Biochemist: The target is a winged helix-turn-helix transcriptional regulator from Sphingomonadales.

Target sequence: MMNVAYKGLHFANCNDVAPILYRLAEKWPILVMMVLATGPRHFNQLRREAEGISQRMLTRTLRTLERDGLVSRTVQDTCPPRVDYALTSLGESFRDPIAALGTWALHHVHDIRRAQLRYDRLQAEA

Starting minibinder: SEVLRGAEEIIRILEELRREVREGKGLDQEKIREVKRKFKRVVKLSGGPFNKAAPYVLFFIAQAQREKDPKKILAHLEAILMLVKGLREEAQ

Predicted structure:
Amino acid sequence: MMNVAYKGLHFANCNDVAPILYRLAEKWPILVMMVLATGPRHFNQLRREAEGISQRMLTRTLRTLERDGLVSRTVQDTCPPRVDYALTSLGESFRDPIAALGTWALHHVHDIRRAQLRYDRLQAEA
Amino acid sequence: SEVLRGAEEIIRILEELRREVREGKGLDQEKIREVKRKFKRVVKLSGGPFNKAAPYVLFFIAQAQREKDPKKILAHLEAILMLVKGLREEAQ
Repeated sequence: MMNVAYKGLHFANCNDVAPILYRLAEKWPILVMMVLATGPRHFNQLRREAEGISQRMLTRTLRTLERDGLVSRTVQDTCPPRVDYALTSLGESFRDPIAALGTWALHHVHDIRRAQLRYDRLQAEA
Repeated sequence: SEVLRGAEEIIRILEELRREVREGKGLDQEKIREVKRKFKRVVKLSGGPFNKAAPYVLFFIAQAQREKDPKKILAHLEAILMLVKGLREEAQ
């Protein structure tokens, strides 16, 4: 599908927006941003707080978020050098979308569970 | 257990905060800081499910602390309550 040049309108160019949505809808990017929303962290702190993430996956996640301009990486002139990760102002702007998605999921978890149980019963009877 | 009692105390304070916001009194910043301190303590004592839930609980605490709209504050408090109540059930 060809999209015409798009000036400040919402979701008019799927080729530009969809990859961003896919990256931001993943478990680890969301979780890392939620942790950083409570303050800057160095790598090992993030790994501990995002329990279950591998070192390789955290590295990849941070690089992606940094490339997207959502996370800043700062090398401190300390001995030994310390690397801090923090949300940028663009990253901070994602707090409200994350909170909205989270509260929606929490408010509807029981409805979703009921639907899952109904589906599973019907599939077992087939 | 100390984990279960900690979770119950956190729930009690959250319910007080919810009532106060519903009454138009705003979010008591000292009480929400106490919730954060007690939650971090319980995480340290218990591990496991509390560790996995911690980023979510702490995120919603931070959102509540920053928010000015009473309706949004209540939504964040409800999110925290649901998460901690779920953890309490798991700890029993």

Structural biologist: Every structure and binding effect here is a computer prediction, not a measurement.

Biochemist: What does the binder mutation R66->E do in the first round?

Structural biologist: It is predicted to be tolerated, with no real gain, so the starting design remains the parent. In helix 3, R66 lies against the target's R95, putting like charges together. Glutamate forms a salt bridge there instead, but that apparently counts for little.

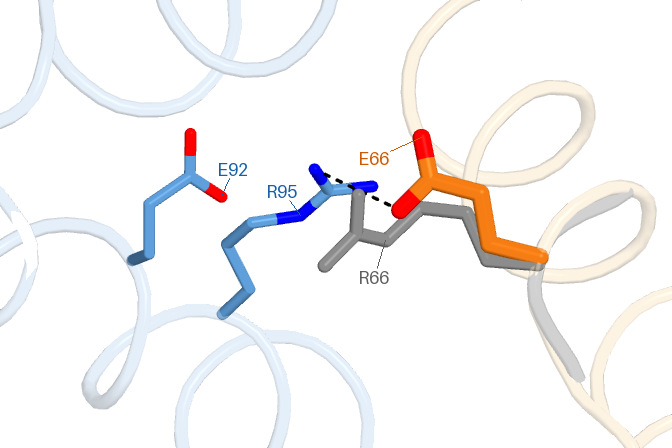
R66->E beside target E92 and R95, with the old side chain gray, the new one orange and target residues blue. Throughout, dashed lines are the polar contacts of just the one model drawn; only those that persist from model to model count as bonds in the text.

Biochemist: What about K52->R/A75->S?

Structural biologist: The pair is expected to help and becomes the parent. In helix 3, K52's backbone hydrogen bond with target E51 gives way to packing by arginine, while binder N51 gains a hydrogen bond to that glutamate. In helix 4, A75 grazes target T103, and serine also brushes H107. Neither mutation can be credited alone.

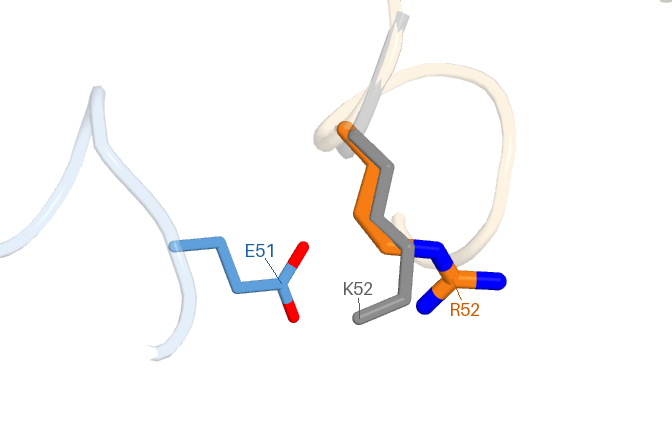
K52->R beside target E51.

Biochemist: And A7->L, in helix 1?

Structural biologist: That is predicted to be neutral, and the parent stays. Neither side chain has a lasting contact with the target. Elsewhere, binder Q63 gains packing with target R95, and binder R66 a salt bridge with target E92. These may be offset by binder N51 and F60 losing contacts with target E51 and T103, respectively.

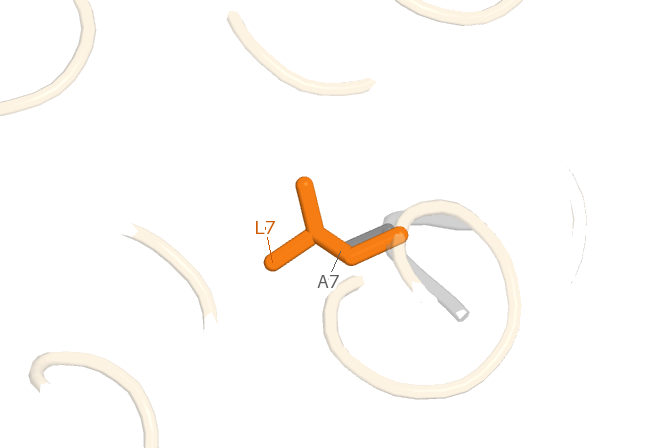
A7->L, with no target residue near enough to draw.

Biochemist: How does R52->K/F60->V fare?

Structural biologist: It is expected to hurt and is dropped. F60, in helix 3, covers target A99, G102 and T103, whereas valine keeps no steady contact. Lysine only skims target E51, and binder Y56 shifts from target L31 toward G102. Losing the ring plausibly matters, though the reversal at 52 may contribute.

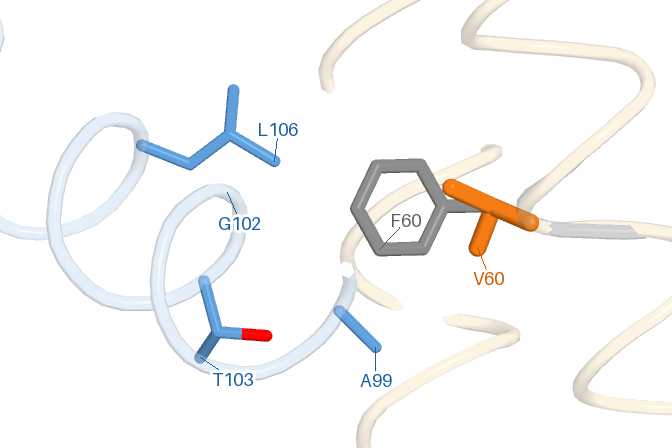
F60->V facing target A99, G102, T103 and L106.

Biochemist: What happens with F60->Y?

Structural biologist: Tyrosine is predicted to be advantageous and is carried forward. It keeps the ring against target A99 and adds hydrogen bonds to the backbone of A99 and T103 and to T103's side chain. The hydroxyl probably satisfies polar groups that phenylalanine could only cover. Binder Q63 also gains packing with target R95, and binder R66 a salt bridge with target E92.

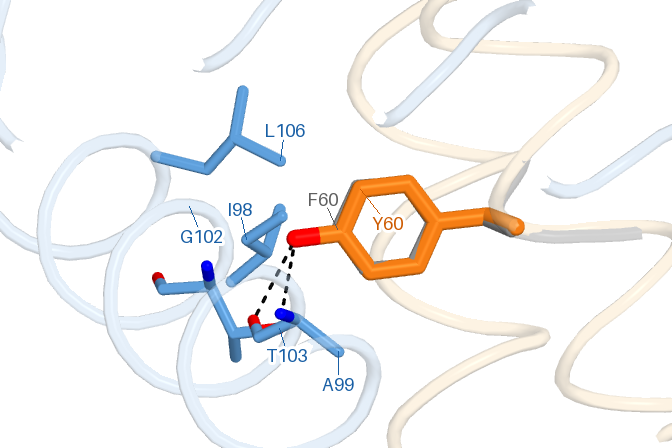
F60->Y among target I98, A99, G102, T103 and L106.

Biochemist: And the round with L58->I/Y60->A?

Structural biologist: It is predicted to be severely damaging, so the parent stands. In helix 3, isoleucine rests on target T38, which L58 hardly reaches. But alanine loses the tyrosine's packing and hydrogen bonds, and binder R66's bridge to target E92 disappears. Removing tyrosine is the likelier cause, although the mutations are not separated.

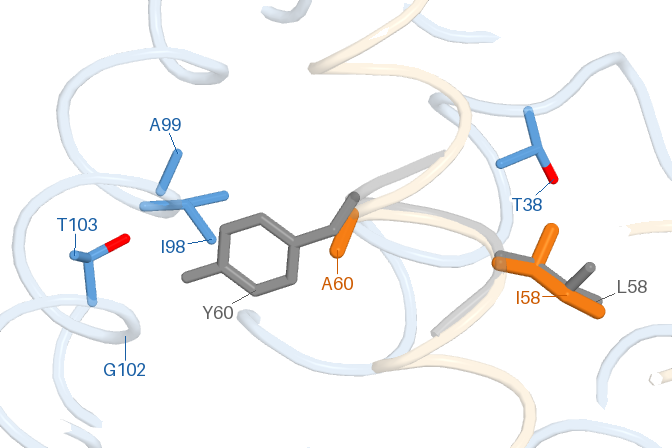
L58->I/Y60->A with target T38, I98, A99, G102 and T103.

Biochemist: What comes of N51->R/Y56->A, both in helix 3?

Structural biologist: Together they are expected to help, giving a new parent. N51 by now only grazes target E51, while the longer, positive arginine packs against that acidic residue. Y56 lies on target L31 and M34, and alanine retains just a light touch on M34. The contacts don't show whether removing this ring is useful or merely affordable.

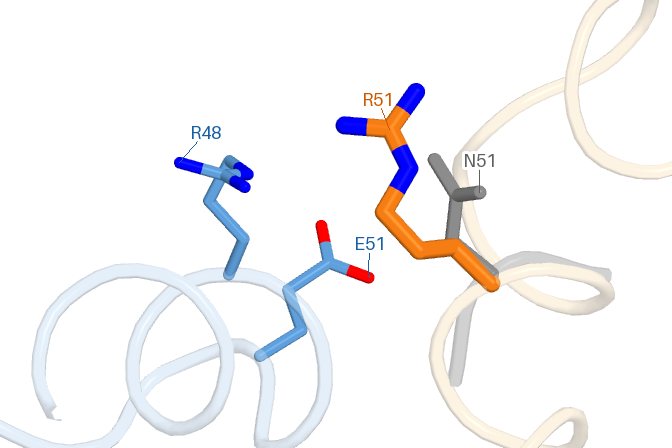
N51->R near target R48 and E51.

Biochemist: How about A79->V, in helix 4?

Structural biologist: That is expected to hurt badly, and alanine stays. A79 sits just at the surface of target T103 and L106, and valine presses against both. More contact need not be better: the gap may be too narrow for a larger side chain.

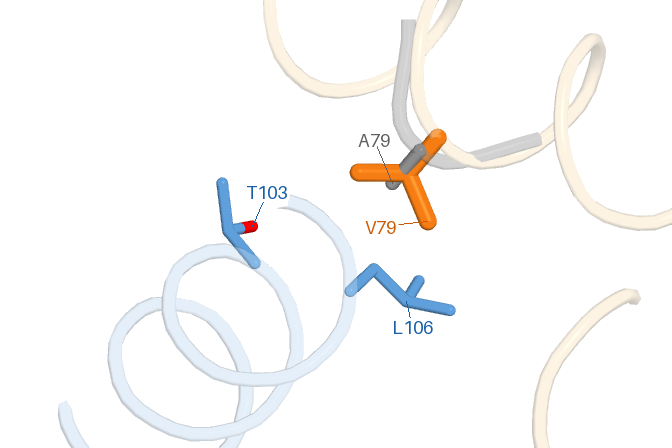
A79->V opposite target T103 and L106.

Biochemist: And combined, as L58->F/A79->V?

Structural biologist: The combination is predicted to be very damaging and is discarded. Phenylalanine, like leucine, scarcely meets target T38. Valine again presses on target T103 and L106, while binder Y60 loses a hydrogen bond to T103 and binder Q63 its packing with target R95. Valine alone could account for a drop this large, so we learn little about F58.

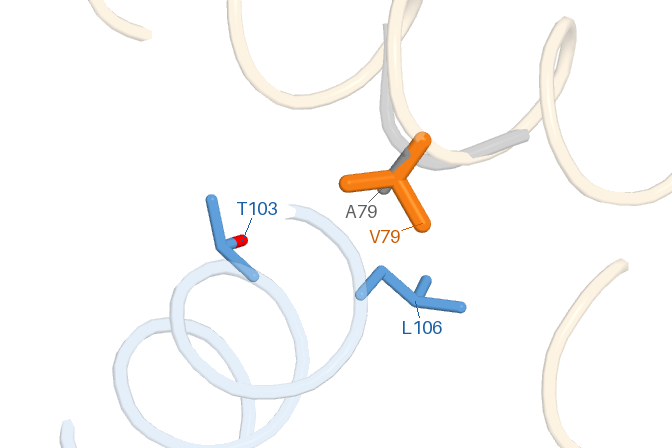
A79->V, from the double mutant, with target T103 and L106.

Biochemist: What does A79->E do?

Structural biologist: Glutamate is expected to hurt greatly and is not kept. It too lies against target T103 and L106, which alanine only brushes. Placing a charge beside leucine may be costly, but size is the simpler inference, since hydrophobic valine also fares poorly.

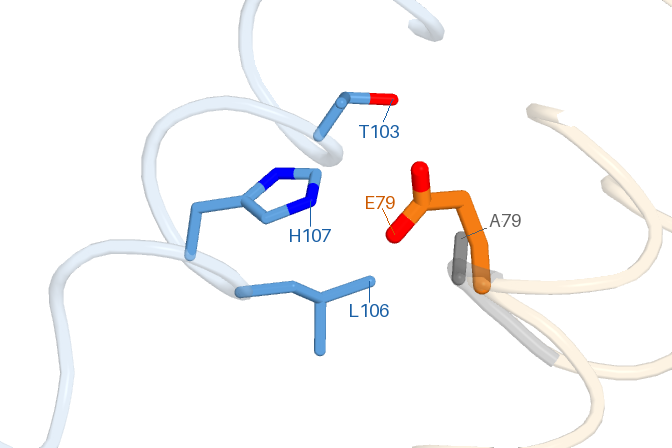
A79->E near target T103, L106 and H107.

Biochemist: What about P55->I, in helix 3?

Structural biologist: It is predicted to be damaging, so proline remains. P55 sits on the target's hydrophobic L31 and V35. Isoleucine keeps both and adds M34, but binder R52 loses its packing with target E51. Proline's compact shape or constrained backbone may position this end of the helix better.

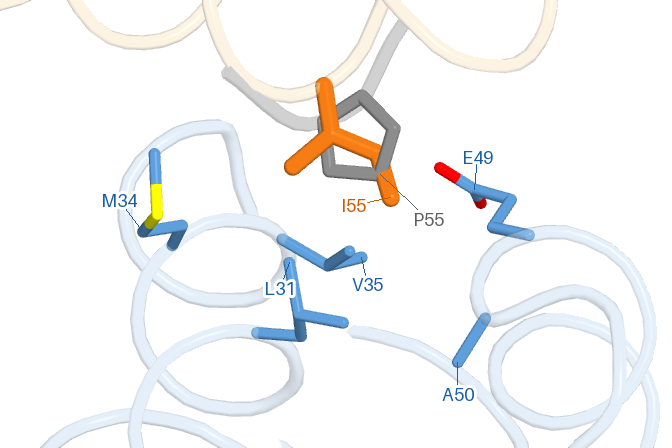
P55->I with target L31, M34, V35, E49 and A50.

Biochemist: And P55->D/L58->F?

Structural biologist: This round is predicted to be highly damaging, leaving the parent unchanged. The binder cannot be placed on the target reliably, so its new contacts are unknown. Aspartate would plausibly be a poor match for target L31 and V35, where proline sits, but an effect of F58 near target T38 cannot be excluded.

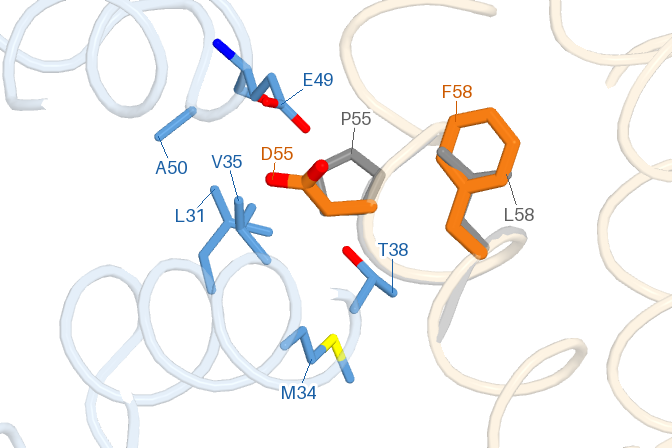
P55->D/L58->F laid onto the parent's pose, with target L31, M34, V35, T38, E49 and A50.

Biochemist: How does Y60->N turn out?

Structural biologist: Asparagine is expected to hurt severely, and tyrosine is retained. The packing and hydrogen bonds around target A99 and T103 vanish, with no stable contact replacing them. Asparagine can form hydrogen bonds, but presumably lacks the reach and broad surface of the ring.

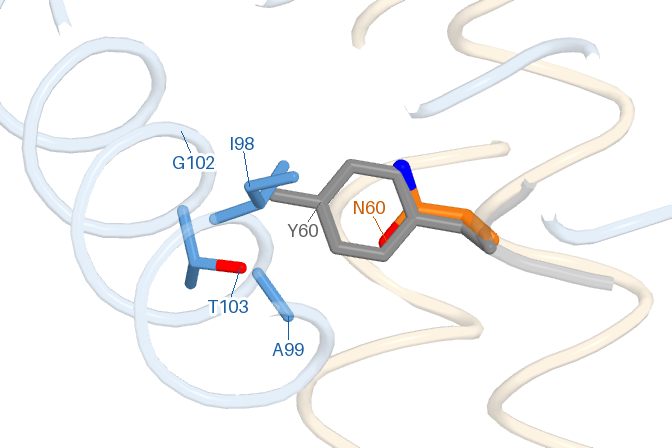
Y60->N facing target I98, A99, G102 and T103.

Biochemist: What is the effect of P55->R/R66->Q?

Structural biologist: The pair is predicted to be strongly damaging and is set aside. Arginine trades proline's contacts with target L31 and V35 for packing on E49 and a hydrogen bond to its backbone, and binder R52 no longer rests on target E51. Glutamine replaces the like-charge pairing at target R95 with a hydrogen bond. Since position 66 accepts glutamate, suspicion falls mainly on 55.

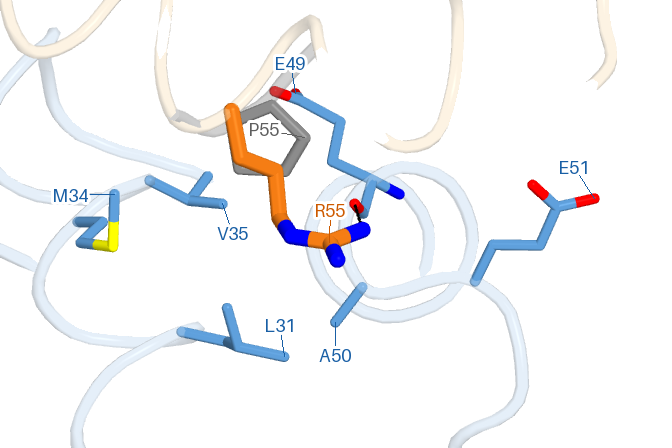
P55->R with target L31, M34, V35, E49, A50 and E51.

Biochemist: And Q63->Y/M82->V?

Structural biologist: They are expected to hurt a great deal, so neither is adopted. Q63, in helix 3, hydrogen-bonds to target R95 and D96. Tyrosine lies across both and A99, but keeps only the bond to D96. In helix 4, M82 spans target L106 and H107, while the shorter valine reaches only L106. Either loss could matter.

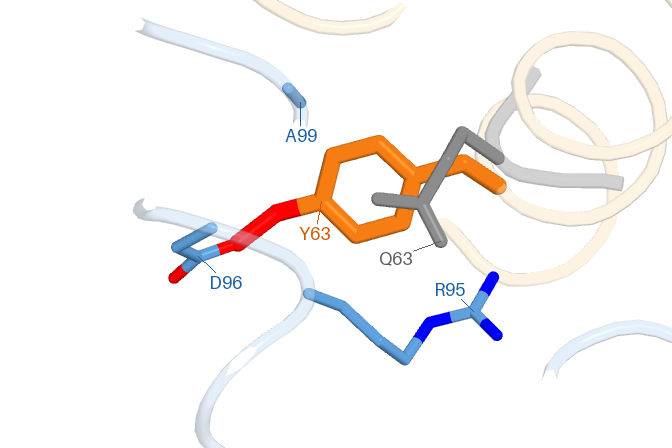
Q63->Y beside target R95, D96 and A99.

Biochemist: What about F59->M/Y60->F?

Structural biologist: That is predicted to be very damaging, and the parent is kept. F59, in helix 3, nestles among target M34, A37, R95, I98 and A99, and methionine loses A37 and R95. Binder F60 covers target A99, G102 and L106 without tyrosine's hydrogen bonds. The earlier advantage of tyrosine suggests this explains part of the drop, and poorer filling at 59 may add to it.

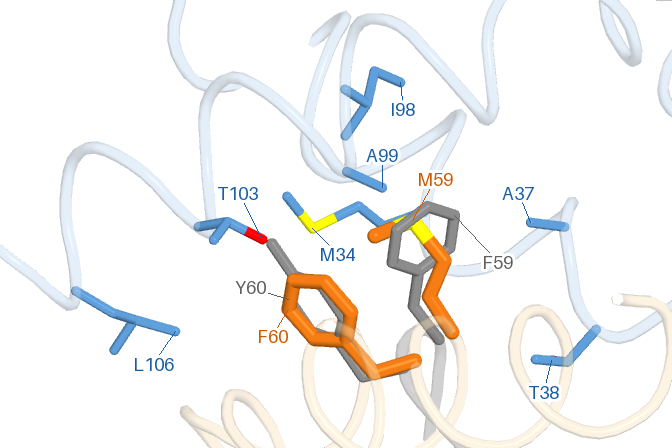
F59->M/Y60->F with target M34, A37, T38, I98, A99, T103 and L106.

Biochemist: Which design comes out best overall?

Structural biologist: The one carrying N51->R/K52->R/Y56->A/F60->Y/A75->S. It is predicted to be far better than the start, and its interface is modelled with confidence.

Final sequence: SEVLRGAEEIIRILEELRREVREGKGLDQEKIREVKRKFKRVVKLSGGPFRRAAPAVLFYIAQAQREKDPKKILSHLEAILMLVKGLREEAQ

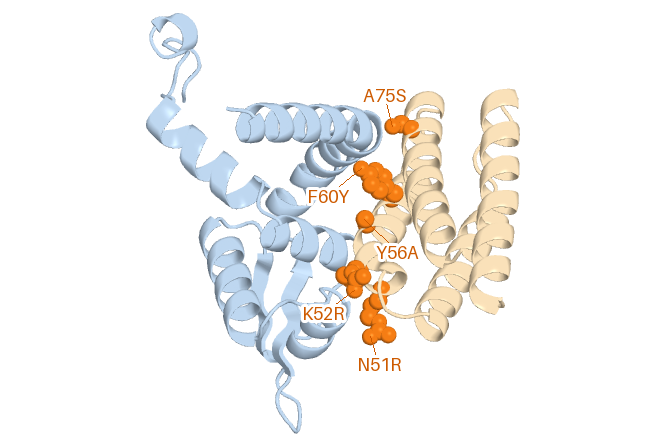
The final complex, with the target pale blue, the binder pale orange and side chains that differ from the start as orange spheres.

Biochemist: So what does this target want from a binder?

Structural biologist: The predictions favor an interface carried by helix 3, with two aromatic residues at its center: phenylalanine at 59 for the hydrophobic patch around target M34 and I98, and tyrosine at 60 to combine packing with hydrogen bonds at target A99 and T103. Around them, they favor proline at 55 on target L31 and V35, glutamine at 63 for target R95 and D96, and arginines at 51 and 52 beside target E51. From helix 4, hydrophobic M82 and L83 cover target L106, while 79 stays as small as alanine. The preferences at 51, 52, 59, 63 and 82 rest on paired mutations, and L83 is never varied.

The predictions disfavor short side chains at 60, larger ones at 79, and replacing the proline at 55, even with a hydrophobic residue that touches more of the target. Matching charges at 66 brings no evident benefit. Here a side chain's fit appears to matter more than simply adding contacts.